The target is a DUF4242 domain-containing protein from an Actinomycetes bacterium, possibly a single domain of it.

Target sequence: MFVPRYLVQRNFGRVDDEHMKIRSTRSTELIDNQFTDIFWEHSHVVTTPDGDVKTFCIYRSPNEALVHEHAEALGGHTIEAIFEIGGDVEPADFRKH

The site spans helical segments from H19 to Q34 and from A65 to L74, a loop from G75 to H77, and neighboring strand residues. The binder is an antibody Fv, numbered sequentially along each chain.

Starting design: VH: EVQLQQSGAELVKAGASVKLSCPASGLTIAKEFLHWVKQRPEQGLEWIGRISTRRGITKFDPKFQGKATITADTSSNTAYLQLSSLTSEDTAVYYCARSQDGAIDYWGQGTTLTVSS VL: DIQMTQSSSSFSVSLGDRVTITCKATEDVLLNVAWYQQKPGSAPRLLISGAYLLHTGVPSRFSGSGSGKDYTLSITSLQTEDVATYYCQQTYSDTITFGGGTKLEIK

This is the structural model for those sequences.
Amino acid sequence: MFVPRYLVQRNFGRVDDEHMKIRSTRSTELIDNQFTDIFWEHSHVVTTPDGDVKTFCIYRSPNEALVHEHAEALGGHTIEAIFEIGGDVEPADFRKH
Amino acid sequence: EVQLQQSGAELVKAGASVKLSCPASGLTIAKEFLHWVKQRPEQGLEWIGRISTRRGITKFDPKFQGKATITADTSSNTAYLQLSSLTSEDTAVYYCARSQDGAIDYWGQGTTLTVSS
Amino acid sequence: DIQMTQSSSSFSVSLGDRVTITCKATEDVLLNVAWYQQKPGSAPRLLISGAYLLHTGVPSRFSGSGSGKDYTLSITSLQTEDVATYYCQQTYSDTITFGGGTKLEIK
């Protein structure tokens, strides 16, 4: 059974690595104890030219409402976008064997 | 622009119930986390509860369980706080507020409730 | 539930001062602290979320710091418009709680 996947773009502002470790710990804690129907696949972390730390997080969740609830509980960020992921493409999908 | 335009002052007798309204503009109430906060005269802020309108789920401070009911009406874009069995301890200003990303970033102007004997 | 304690209920301050307001949680709240300003007759105003993140439109003389159970709000170069009551709030728990408030008063 497929569970929908969501891409969540967040901005944490100008923060250091220790701050981000604490946020990641909070996110894991929330998923393990409160949002047990959400699975955190992984996140891409970037630092913008302006020094902001942004994340592009991939979650599996039964619905978008739970993704919003998790974001509210996590705190300390600004949600820039939430997208439902329609699928993945890879170069191998377009190559002859 | 977001606005939470709370209803005007209320004077209510002890033992009665009251329903305070919070009409919203500049946001769609069906997609919000809405809070109610109590402040007695010259006292601190006291969280009553919130509604997650996307899920229709409420949470309350234990002190307000059975005392307060929080609802939202999407057709009128209005949130409500109902308080039952009013006493003088319920005399306060009641704030309607919206949170986003874990912080309450918009506050209504407050409704003053006075409970008379 | 998680209690938030602001140890000083009021401070006497002078214009231009650097002011530090403290807030202590009964548990580690993992940076889930917000700070609010309230002037008499007005609703509270968000200053800082996530212990550190300055809210849009808030002057840069306000800053937040802390970790674990101990958090602070700092105001550098106090202005007349900063005379208010300040509340911390934990957002870690589903049951949100506020500190008791710290009122700034001019000497």

All structures and outcomes are computed, not measured, and each change in binding reflects how a structure prediction model rates the variant's interface. Each round is compared with the incumbent, the leading design at that point.

## Round 1: heavy-chain 99, light-chain 94

S to Y at heavy-chain position 99 with D to T at light-chain position 94 has a strongly negative predicted effect. The original residues hydrogen-bond to target E72 and Q34, respectively. The variant cannot be placed reliably; tyrosine may be too bulky for the serine's space.

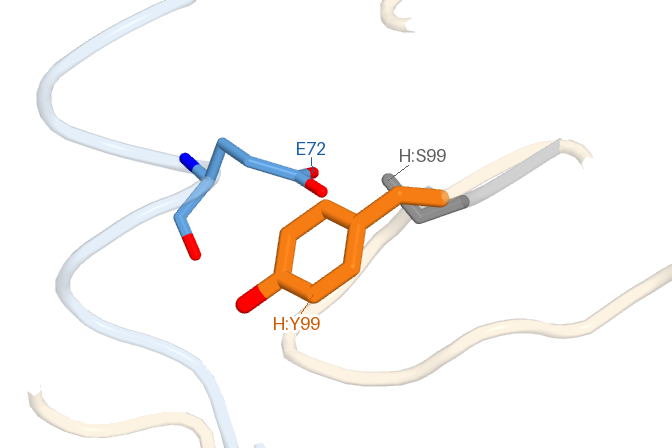
Heavy-chain S to Y at 99, overlaid on the earlier pose by target E72, with the old side chain gray, the new orange and the target blue. Here and below, any dashes link polar atoms that lie close in one sampled model; the text follows the consensus of the predictions, so the two can differ.

## Round 2: heavy-chain 35 and 99

The heavy chain takes H to L at position 35 and S to N at position 99, and the predicted effect is negative. Leucine loses histidine's faint contact with target E72, while asparagine keeps serine's hydrogen bond and also rests against E72. These contacts do not clearly explain the decline.

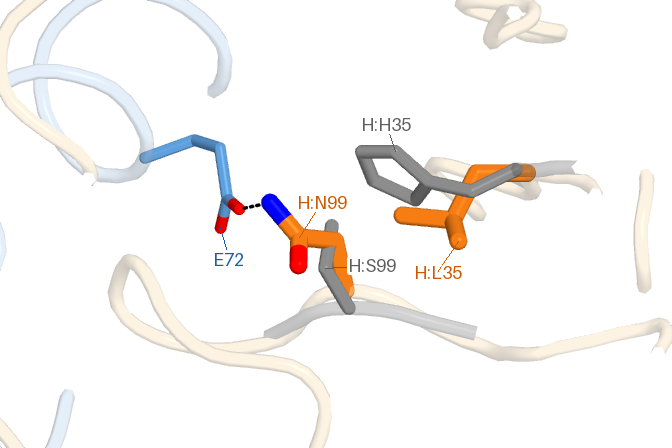
Heavy-chain H to L at 35 and S to N at 99, with target E72.

## Round 3: heavy-chain 33, light-chain 31

For F to I at heavy-chain position 33 and L to H at light-chain position 31, the predicted effect is strongly negative. F33 lies against target E69 and E72, and L31 against target H19, I22 and R23. No dependable pose emerges, so either substitution could be responsible.

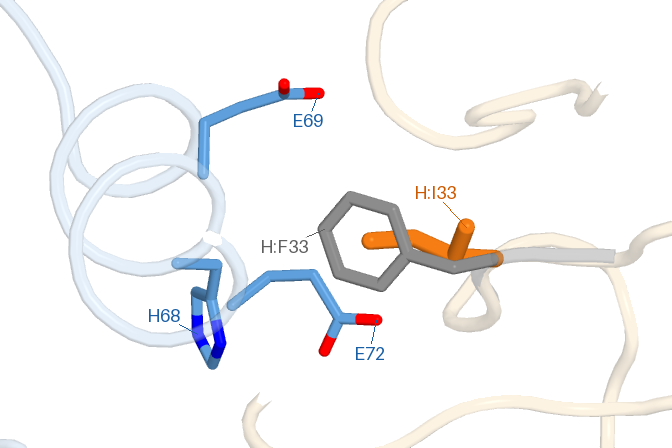
Heavy-chain F to I at 33, overlaid on the earlier pose by target H68, E69 and E72.

## Round 4: heavy-chain 101, light-chain 94

D to T at heavy-chain position 101, in CDR-H3, and D to E at light-chain position 94 have a positive predicted effect, and the variant becomes the incumbent. Threonine keeps the backbone hydrogen bond to target E72, bonds to the backbone of H77 instead of I79, and trades contact with T78 for A71. Light-chain E94 still bonds to target Q34, and light-chain N32 gains a bond to target R23. Removing a negative charge near E72 may help, though neither substitution is isolated.

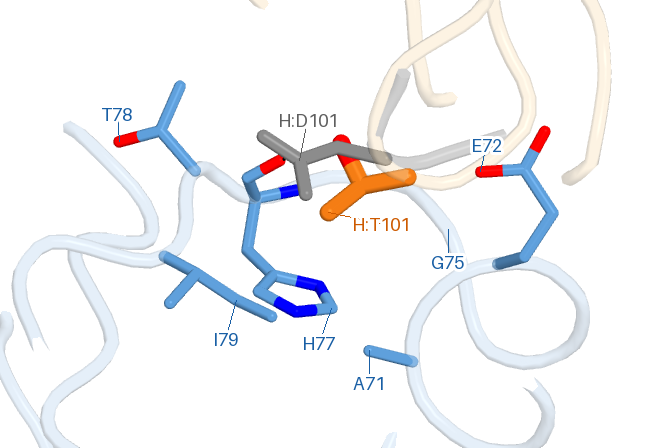
Heavy-chain D to T at 101, with target A71, E72 and H77 to I79.

## Round 5: light-chain 31 and 92

L to V at position 31 and Y to W at position 92, both light-chain, have a sharply negative predicted effect. L31 covers target H19 and I22, while Y92 lies along target R26 and E29, hydrogen-bonding to both. The variant's placement is uncertain, but valine has less reach and tryptophan lacks the hydroxyl suited to E29.

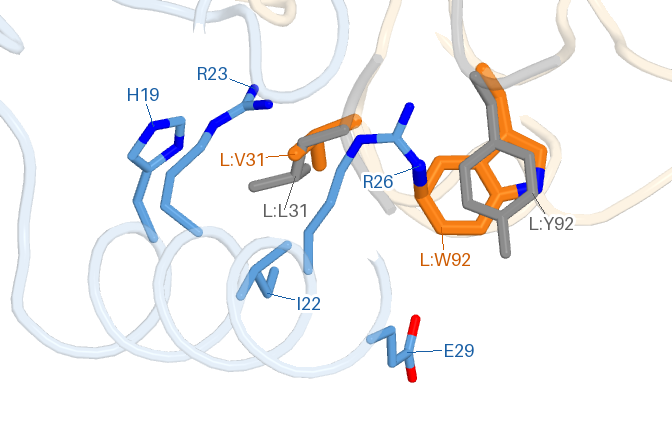
Light-chain L to V at 31 and Y to W at 92, with target H19, I22, R26 and E29.

## Round 6: heavy-chain 33 and 99

With F to E at heavy-chain position 33 and S to D at heavy-chain position 99, the predicted effect is strongly negative. In the incumbent, F33 contacts target H68, E69 and E72, and S99 bonds to E72. No reliable complex forms, plausibly because the new carboxylates repel those glutamates.

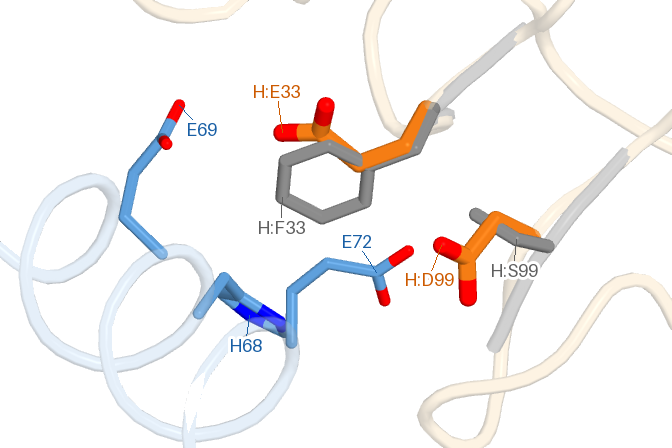
Heavy-chain F to E at 33 and S to D at 99, overlaid on the earlier pose by target H68, E69 and E72.

## Round 7: heavy-chain 101, light-chain 94

T to S at heavy-chain position 101 and E to Q at light-chain position 94 are neutral in predicted effect, and the incumbent stays. Serine preserves the hydrogen bonds to target E72 and H77 but loses contact with A71 and I79. Glutamine only grazes target Q34. Threonine's methyl group and the Q34 bond both appear dispensable.

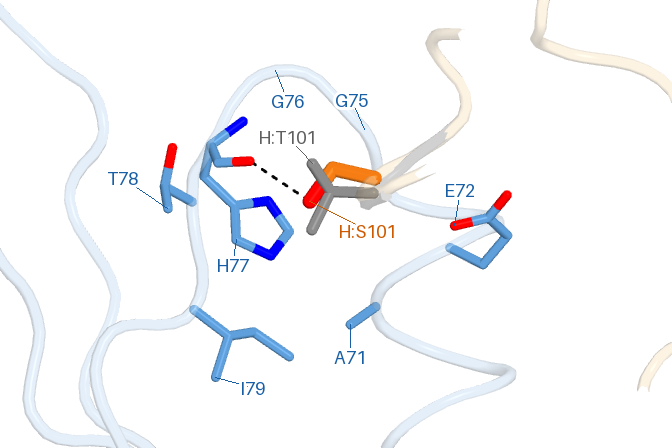
Heavy-chain T to S at 101, with target A71, E72, H77 and I79.

## Round 8: heavy-chain 102, light-chain 50

The predicted effect of G to Y at heavy-chain position 102 and G to D at light-chain position 50 is strongly negative. G102 hydrogen-bonds to target E72 through its backbone, and G50 skims target R23 and G76. The variant finds no credible pose, perhaps because these close approaches leave little room for side chains.

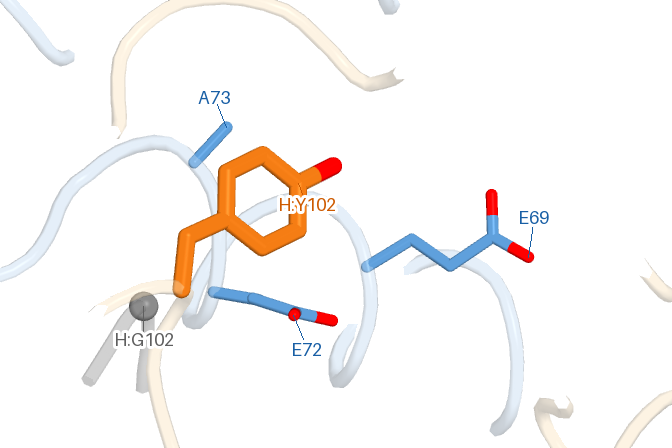
Heavy-chain G to Y at 102, with target E69, E72 and A73.

## Round 9: heavy-chain 54, light-chain 31

R to Y at heavy-chain position 54 and L to H at light-chain position 31 give a positive predicted effect, and both are carried forward. Tyrosine retains arginine's contacts with target A65 and H68, including the H68 hydrogen bond. Histidine still covers target H19 and I22 and adds a bond to H19 that leucine's side chain cannot make. Heavy-chain R55 gains a salt bridge with target E69, and heavy-chain T101 a backbone bond with target G76. Histidine's acceptance here suggests that losing heavy-chain F33 drove the decline in round 3, although the backgrounds differ.

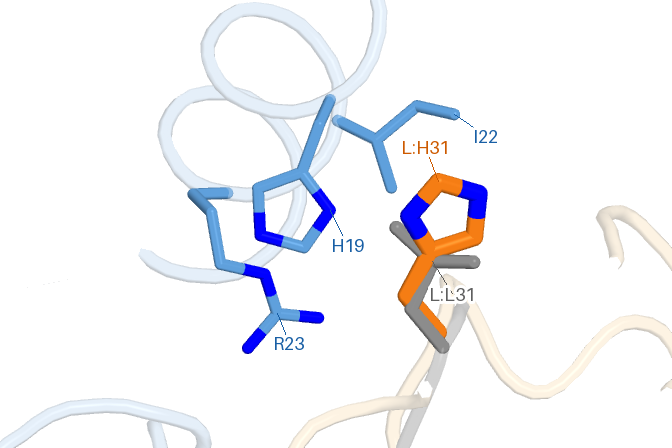
Light-chain L to H at 31, with target H19, I22 and R23.

## Round 10: heavy-chain 102, light-chain 50

G to E at heavy-chain position 102 is paired with G to A at light-chain position 50, and the predicted effect is strongly negative. G102 holds target E72 by its backbone, and G50 brushes target H19 and G76. No trustworthy pose results. Crowding could explain this and round 8, with charge repulsion from E72 a further possibility here.

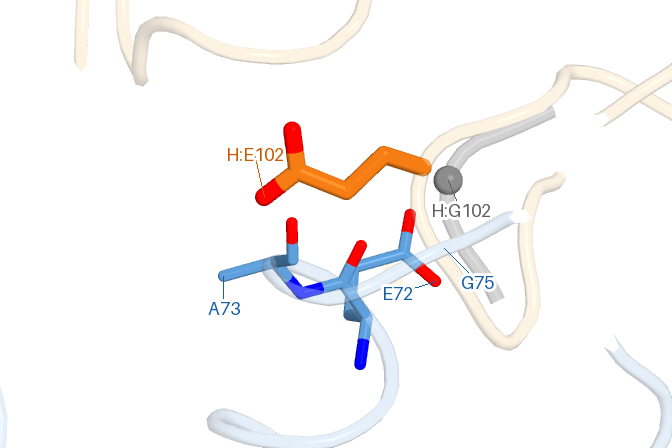
Heavy-chain G to E at 102, overlaid on the earlier pose by target E72, A73 and G75.

## Round 11: light-chain 49 and 92

In the light chain, S to G at framework position 49 and Y to W at position 92 have a strongly negative predicted effect. Glycine gives up a marginal contact with target G76. Tryptophan still touches target R26 but loses the hydrogen bonds to R26 and E29, and heavy-chain G102 loses its bond to the backbone of target E72. Together with round 5, this points toward a preference for tyrosine.

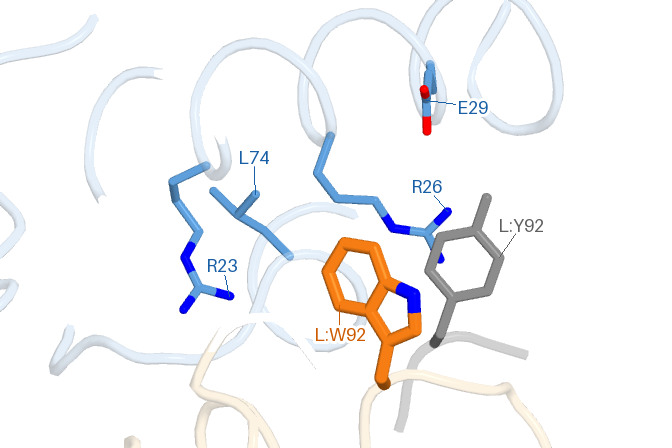
Light-chain Y to W at 92, with target R23, R26, E29 and L74.

## Round 12: heavy-chain 55, light-chain 96

For R to S at heavy-chain position 55 and I to W at light-chain position 96, the predicted effect is positive, making this variant the incumbent. Serine replaces the salt bridge to target E69 with a hydrogen bond, and heavy-chain Y54 now also touches E69. Tryptophan reaches target E72, where isoleucine makes no lasting contact. The large ring may fill a gap, but the gain belongs to the pair.

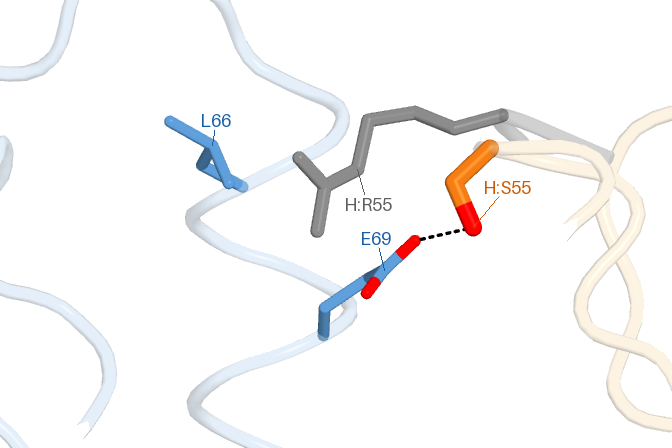
Heavy-chain R to S at 55, with target L66 and E69.

## Round 13: heavy-chain 52, light-chain 94

S to E at heavy-chain position 52 with E to S at light-chain position 94 yields a sharply negative predicted effect. Serine's hydrogen bond to target E69 gives way to a like charge beside it. Position 94 loses only a faint contact with target Q34, so repulsion is the likelier cause.

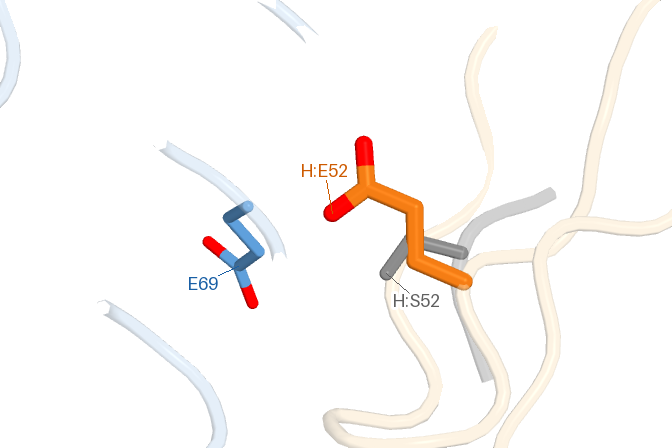
Heavy-chain S to E at 52, with target E69.

## Round 14: light-chain 53 and 91

The light chain takes L to V at position 53 and T to Y at position 91, with a strongly negative predicted effect. Valine loses leucine's contact with target H77 and only grazes F12 and V15. Tyrosine exchanges a slight contact with target A73 for slight ones with R23, G75 and G76. Heavy-chain G102 also loses its bond to the backbone of target E72, suggesting a shifted fit.

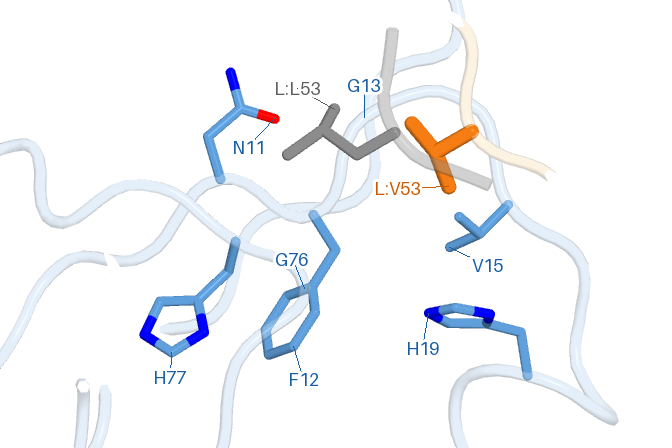
Light-chain L to V at 53, with target F12, V15 and H77.

## Round 15: heavy-chain 52, light-chain 32

With S to T at heavy-chain position 52 and N to Y at light-chain position 32, the predicted effect is strongly negative. S52 bonds to target E69, and N32 sits loosely among target R23, R26 and A73 to G75. The variant cannot be positioned with confidence; either enlarged side chain may crowd its surroundings.

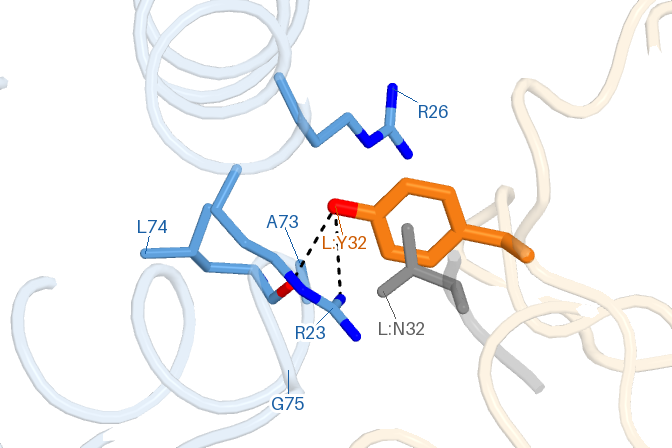
Light-chain N to Y at 32, with target R23, R26 and A73 to G75.

## Round 16: heavy-chain 102, light-chain 53

G to Y at heavy-chain position 102 and L to M at light-chain position 53 have a strongly negative predicted effect. The incumbent's residues engage target E72 and H77, respectively, and the variant has no reliable pose. Replacing G102 is the common factor with rounds 8 and 10, so methionine's own effect is unclear.

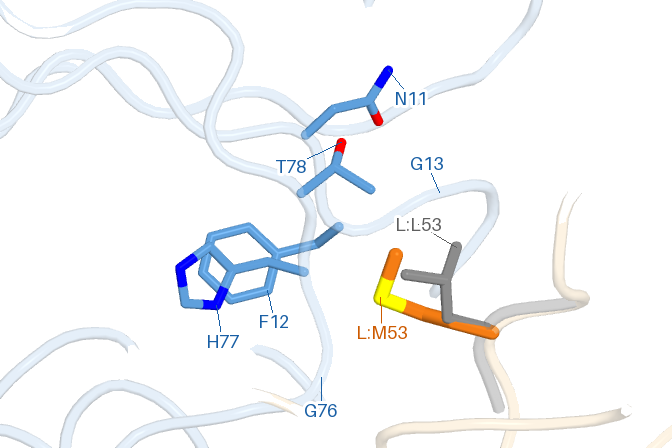
Light-chain L to M at 53, overlaid on the earlier pose by target F12, G76 and H77.

## Round 17: heavy-chain 101, light-chain 31

The predicted effect of T to P at heavy-chain position 101 and H to L at light-chain position 31 is strongly negative. Proline, lacking a backbone NH and a hydroxyl, loses the hydrogen bonds to target E72 and H77 despite touching more of the surface. Leucine loses the bond to target H19. Added nonpolar contact apparently cannot replace these bonds.

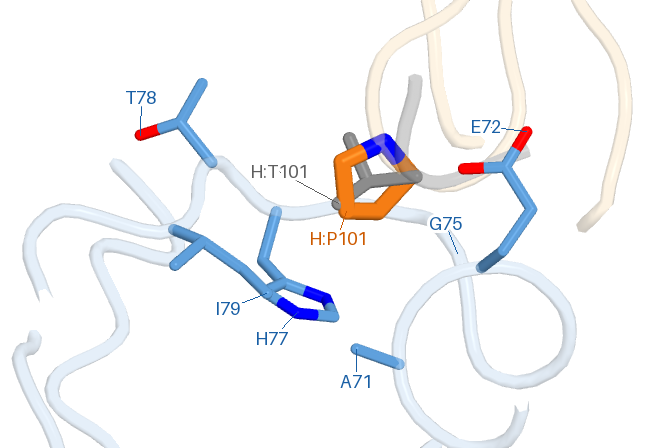
Heavy-chain T to P at 101, with target A71, E72, G75, H77 and I79.

## What the predictions favor

The best design comes from round 12, with a confidently modelled interface and predicted binding far better than the start. It carries heavy-chain Y54, S55 and T101 and light-chain H31, E94 and W96.

Final design: VH: EVQLQQSGAELVKAGASVKLSCPASGLTIAKEFLHWVKQRPEQGLEWIGRISTYSGITKFDPKFQGKATITADTSSNTAYLQLSSLTSEDTAVYYCARSQTGAIDYWGQGTTLTVSS VL: DIQMTQSSSSFSVSLGDRVTITCKATEDVLHNVAWYQQKPGSAPRLLISGAYLLHTGVPSRFSGSGSGKDYTLSITSLQTEDVATYYCQQTYSETWTFGGGTKLEIK

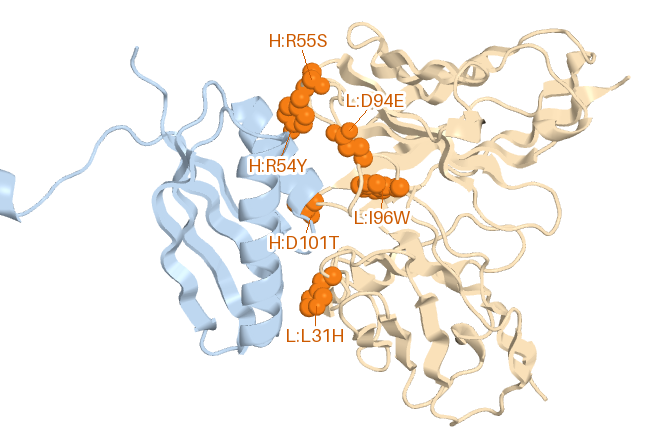
The final complex, with the target pale blue, the binder pale orange and the substituted side chains as orange spheres.

Because substitutions come in pairs, individual preferences are inferences. Around target E69 and E72, the predictions favor small hydroxyl side chains at heavy-chain 52, 55 and 99, with aromatic rings at heavy-chain 33 and 54 and light-chain 96. Heavy-chain 101 suits threonine or serine, bonding to target E72 and H77, followed by glycine at 102.

Elsewhere in the light chain, they favor histidine at 31 for target H19, tyrosine at 92 for target R26 and E29, and leucine at 53 against target H77. Light-chain 94 appears more tolerant. They disfavor acidic side chains facing target E69 or E72, proline at heavy-chain 101, and added bulk at heavy-chain 99 and 102 or light-chain 32, 50 and 91.